The target was the TetR C-terminal Proteobacteria type domain-containing transcriptional regulator from Acinetobacter.

Target sequence: MCQRALSIIYLPEAMKLDRVLFELAAEQSPLTQQFFDASHSRMGNVWCGFFEQAITLNFIQADDPLKQTELIVALMLGTRHHKVLLGLDSVPTTVEIEQMIEQAIELFLLKYQPKF

Starting binder: MKGKFSNPYDFLREMIDDVLLEFAIEFIAYKIELLKKLKPYYKKRKGKKDKEIVDEIEELIEIAKKLLEKLEQ

The two are predicted to dock like this:
Amino acid sequence: MCQRALSIIYLPEAMKLDRVLFELAAEQSPLTQQFFDASHSRMGNVWCGFFEQAITLNFIQADDPLKQTELIVALMLGTRHHKVLLGLDSVPTTVEIEQMIEQAIELFLLKYQPKF
Amino acid sequence: MKGKFSNPYDFLREMIDDVLLEFAIEFIAYKIELLKKLKPYYKKRKGKKDKEIVDEIEELIEIAKKLLEKLEQ
């Protein structure tokens, strides 16, 4: 399930969508801030319940859920997503995607694991 | 499910799968909304290149809808 959801972003159709959307958004700078703000808020809404649950269980430190979202997403995508968008790297395999998720969680916890 | 996790890593690893699915669905759905907002902007401009961009936006909306259907299966 998780490997399939994250792998969708690397499908040729998804990559085309991203490439063209970035080009159009960049050309329309009056709309760029509006796009960023809406996307940022929607992603925070998706992740906020997950982080609040982990905070309640004392598995992670409390913080702004948007900051936590930005970190975990950045760690999962790394530079690989950028390189694939540019045609400079291959699509990650299922095994690589699992490793990328595992590494993202490990690094996220270096920042957010509970303090004694 | 909560009672089965003794450490933060195991909790995050197990629970992140459902969030990643929702993240992908929402991120694609947002792209459809974004494309719909861009379309009238280019339609108003009435340039030759702008018409080509409108046609491309319509194609991208259909691509995004198909991707969303894959995730919801």

All structures and binding outcomes here were computed, not measured.

When I16E/Y30A/L67H/K70M was introduced into the binder, predicted binding weakened sharply. The mutant could not be placed reliably on the target. I16, in the binder's first helix, had rested against the target's W47, F50 and I105, probably poor surroundings for a charge, though the other replacements may have contributed.

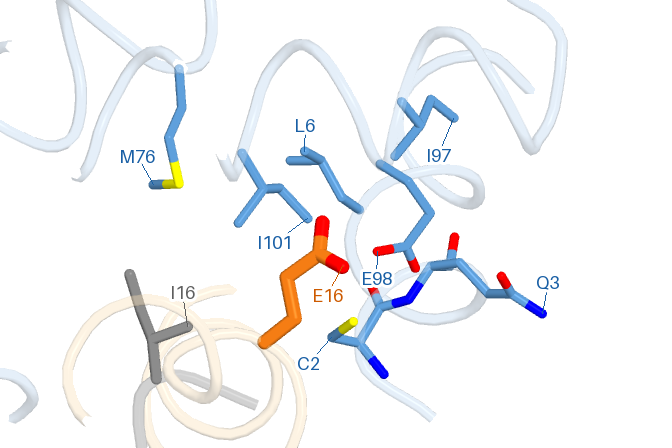
I16E laid onto the earlier pose near the target's L6, M76 and I101, with the old side chain gray, the new one orange and target residues blue. Dashes in these pictures mark polar contacts in a single prediction; the text goes by what most predictions agree on, which may be fewer bonds.

For P8L/D18I/F27W/L67I, the model expected binding to fall steeply. L8 reached the target's Q113 and P114, and W27 reached its I9, but the binder's F5 lost the target's F59, and F11 lost Q53 and A54. The added bulk may have unseated this end of the binder.

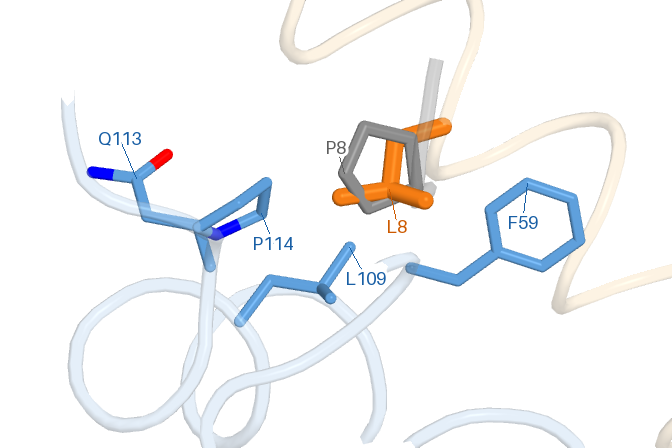
P8L with the target's F59, L109, Q113 and P114.

Mutant L12F/F23A behaved in the model as an improved binder. In the first helix, F12 kept leucine's contacts with the target's F50, I105 and L109 and added I60 and F108, suggesting that the ring filled this hydrophobic pocket better. A23 gave up the target's M43 and V73. Neither replacement was tested alone, and both entered the working design.

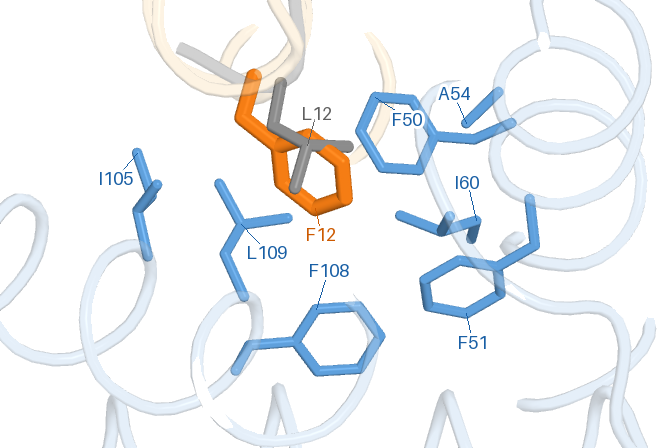
L12F among the target's F50, I60, I105, F108 and L109.

For F11W/I16A/E56R/L67H, the computed strength of binding shrank greatly, and no dependable pose emerged. The binder's F11 had fitted among the target's F50, Q53, A54, L57 and F59, where tryptophan may be too large, while alanine removed much of I16's hydrophobic surface. L67H, shared with the first mutant, was also a suspect.

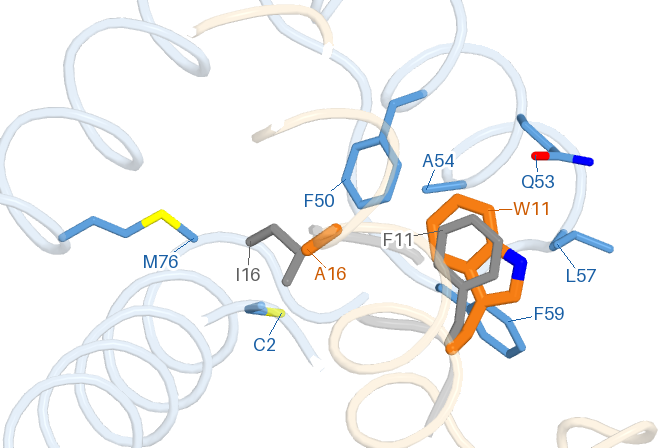
F11W/I16A near the target's F50, Q53, A54, L57, F59 and M76.

With F11V/L20F/K31Y/I57E, the modelled interaction was severely undermined. V11 retained only the target's F59, Y31 lost lysine's salt bridge to the target's D18, and E57, in the second helix, let go of its L24. F20 gained the target's A5, L6 and I9, apparently too little to compensate.

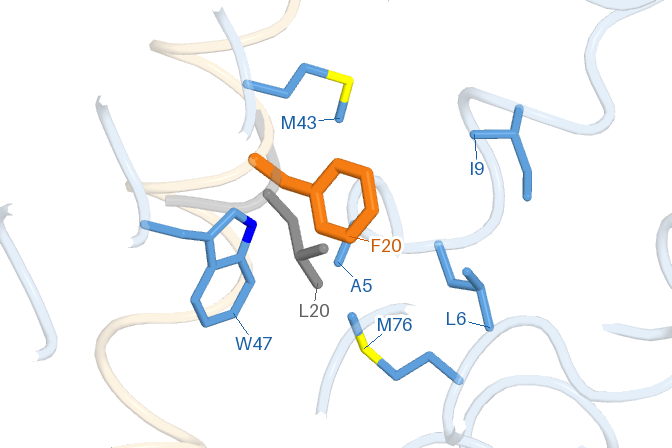
L20F among the target's A5, L6, I9, W47 and M76.

What F12D/D17E/Y30T/L38F produced was much weaker predicted binding. The pose shifted, and neither D12 nor E17 held a lasting contact, although T30 hydrogen-bonded to the target's R42. Putting a carboxylate where F12 had filled a nonpolar pocket seemed the likeliest cause.

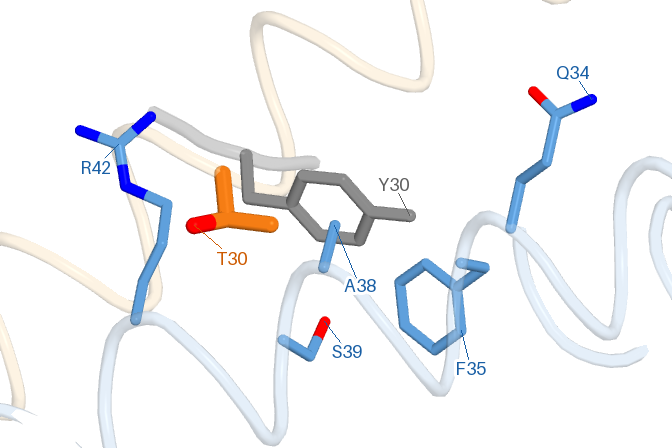
Y30T beside the target's F35, A38, S39 and R42.

When N7H/F12Y was introduced, predicted binding weakened. The contacts offered little explanation: loop residue 7 still only grazed the target's F59, and Y12 had the same neighbours as F12. Burying a hydroxyl in that pocket may have been costly.

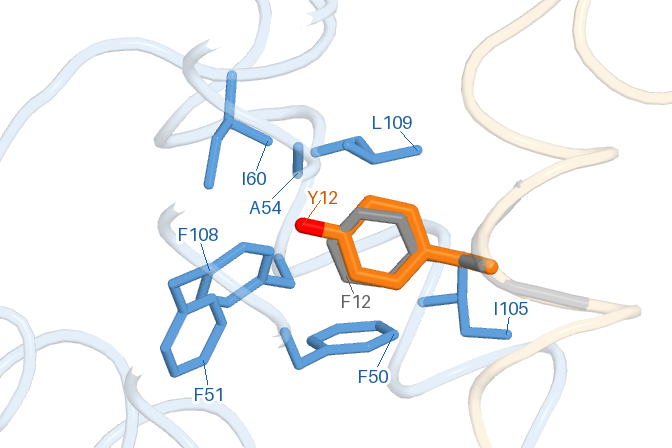
F12Y among the target's F50, I60, I105, F108 and L109.

For I16L/Y30F, the model expected binding to hold. L16 kept the target's W47, F50 and I105 while losing I72 and M76, and F30 kept its F35, A38 and R42. The tyrosine hydroxyl appeared dispensable. The working design stayed unchanged.

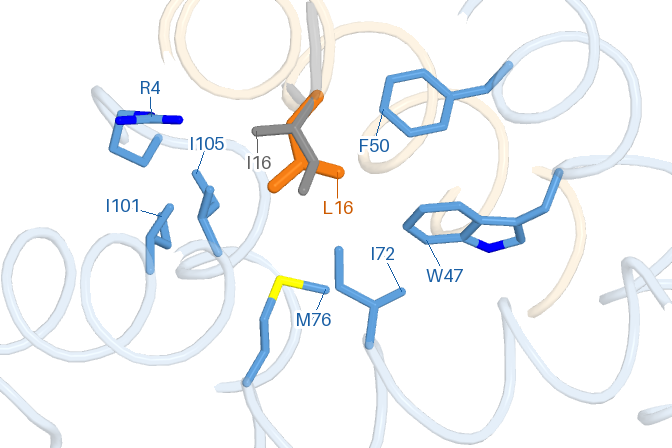
I16L near the target's W47, F50, I72, M76 and I105.

Mutant F5M/L38A/Y41K/E59G was modelled as about equivalent to the working design and was not kept. M5 withdrew from the target's F59, A38 only brushed its L24 and L31, and K41 lost tyrosine's hydrogen bond to its Q28. These outlying contacts seemed to contribute little.

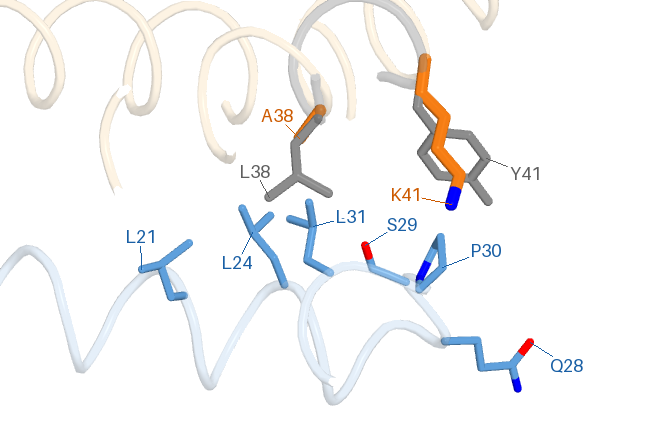
L38A/Y41K near the target's L24, Q28, S29, P30 and L31.

For E26D/Y42D, the predicted strength of binding shrank. The shorter D26 still paired with the target's R42, but the binder's E33 no longer did. D42 lost tyrosine's hydrogen bond to the target's E27 and most of its contact with L24, and the binder's I57 also left L24. Poorer coverage of that leucine may have mattered.

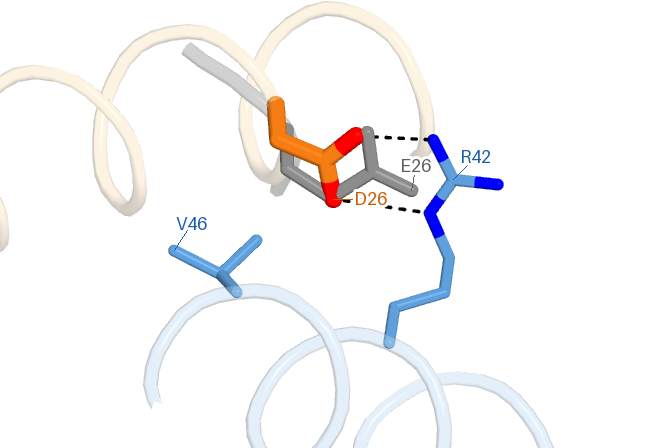
E26D with the target's R42 and V46.

With Y9E/I16G, the computed interaction was undermined. E9 still met the target's L109, but G16 only skimmed F50, vacating the surface on W47, I72, M76 and I105. Glycine probably left a cavity and may also have loosened the helix.

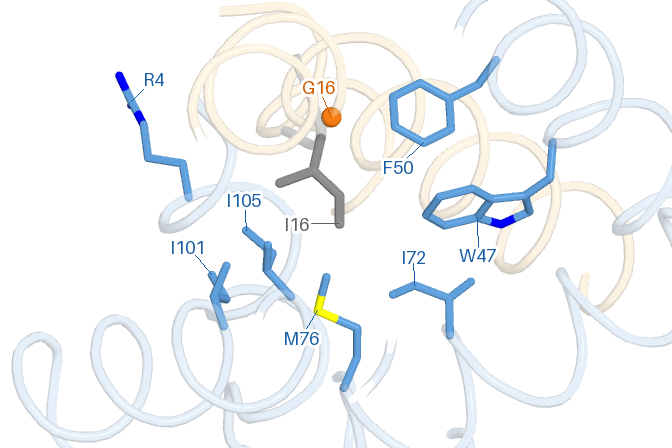
I16G near the target's W47, F50, I72, M76 and I105.

What D17N/F27M produced was essentially unaltered predicted binding, and it was set aside. N17 kept the hydrogen bond to the backbone of the target's A5 but lost the salt bridge to R4, suggesting that the charge was optional. M27 took over phenylalanine's contacts with the target's S39 and M43.

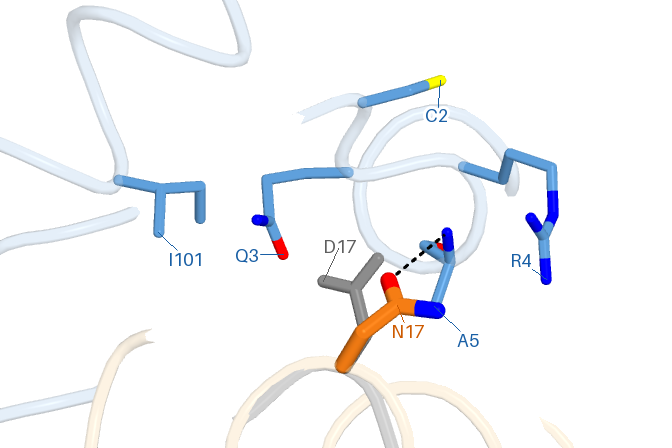
D17N near the target's Q3, R4 and A5.

When Y30Q/E59W was introduced, predicted binding stayed about the same, and the working design stood. Q30 kept the target's F35 and traded A38 and R42 for a hydrogen bond to the S39 backbone, while W59 lay against the target's K16. A ring at binder position 30 thus seemed unnecessary.

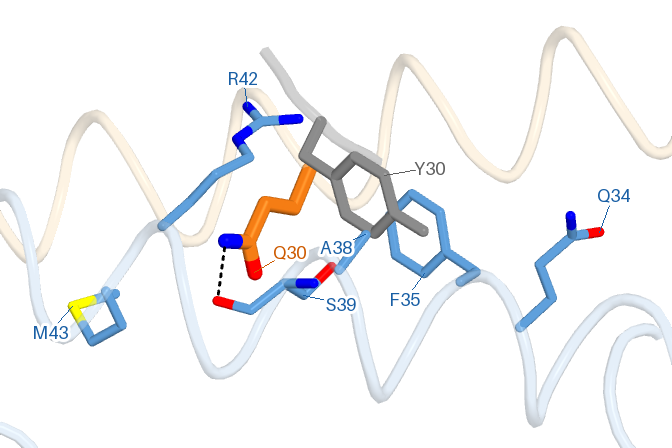
Y30Q beside the target's F35, A38, S39 and R42.

For I16L/L71G, the model expected binding to fall. L16 retained most of isoleucine's partners, whereas G71, near the end of the second helix, nearly lost the target's I8. Since I16L had been tolerated alongside Y30F, the glycine was the likelier cause.

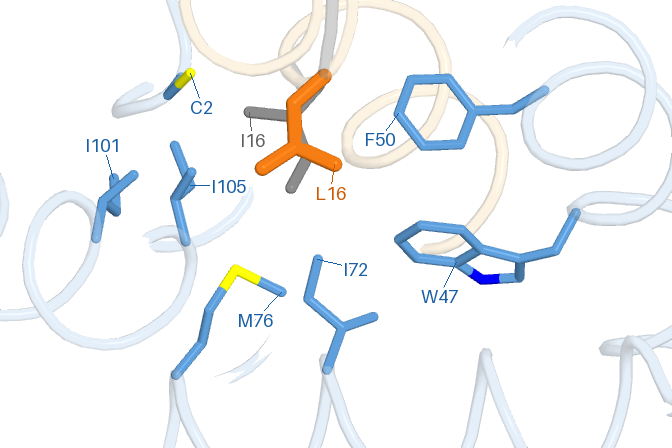
I16L among the target's W47, F50, I72, M76 and I105.

Mutant F5Y/I53F behaved in the model much like the working design and was not adopted. Y5 still lay against the target's F59, and F53 against its L24, so the larger side chains found no new partners.

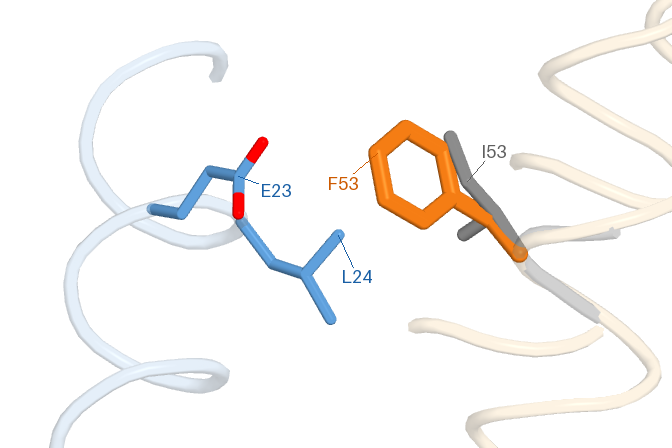
I53F beside the target's E23 and L24.

For S6K/D17E/F27L/L34Y, the predicted strength of binding grew. Y34 kept leucine's contacts with the target's L21 and F35 and added L31, plausibly covering that hydrophobic patch more fully. E17 preserved the links to the target's R4 and A5, L27 kept M43, and K6 remained marginal. No replacement could be credited alone, and all were carried forward.

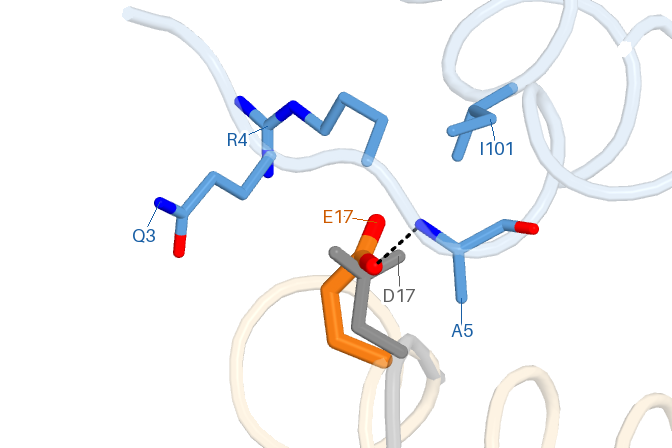
D17E near the target's Q3, R4 and A5.

This mutant was the best design overall, predicted to bind far better than the start. It carried S6K/L12F/D17E/F23A/F27L/L34Y.

Final binder: MKGKFKNPYDFFREMIEDVLLEAAIELIAYKIEYLKKLKPYYKKRKGKKDKEIVDEIEELIEIAKKLLEKLEQ

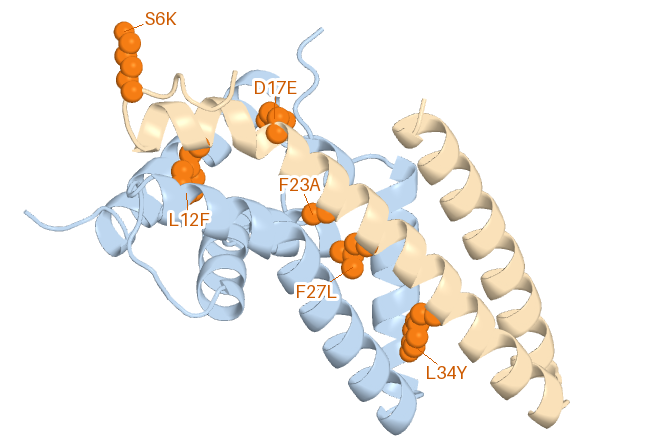
The final complex, with the target pale blue, the binder pale orange and side chains differing from the start as orange spheres.

The predictions favored a hydrophobic core along the binder's first helix: phenylalanine at 11 against the target's A54, L57 and F59, phenylalanine at 12 in the pocket of F50, I60, I105, F108 and L109, and isoleucine or leucine at 16 against W47 and F50. Alanine sufficed at binder position 23. Further along, the best design set Y34 on the target's L21, L31 and F35, and L71 on its I8. Its salt bridges joined binder E26 and E33 to the target's R42, and binder K31 to D18. Binder positions 5, 17, 27, 30, 38, 41, 53 and 59 each tolerated some change.

With the caveat that no replacement was tested singly, the predictions argued against polar groups at binder position 12, charged or tiny residues at 16, resizing F11, acids facing the target's L24, histidine at 67 and glycine at 71.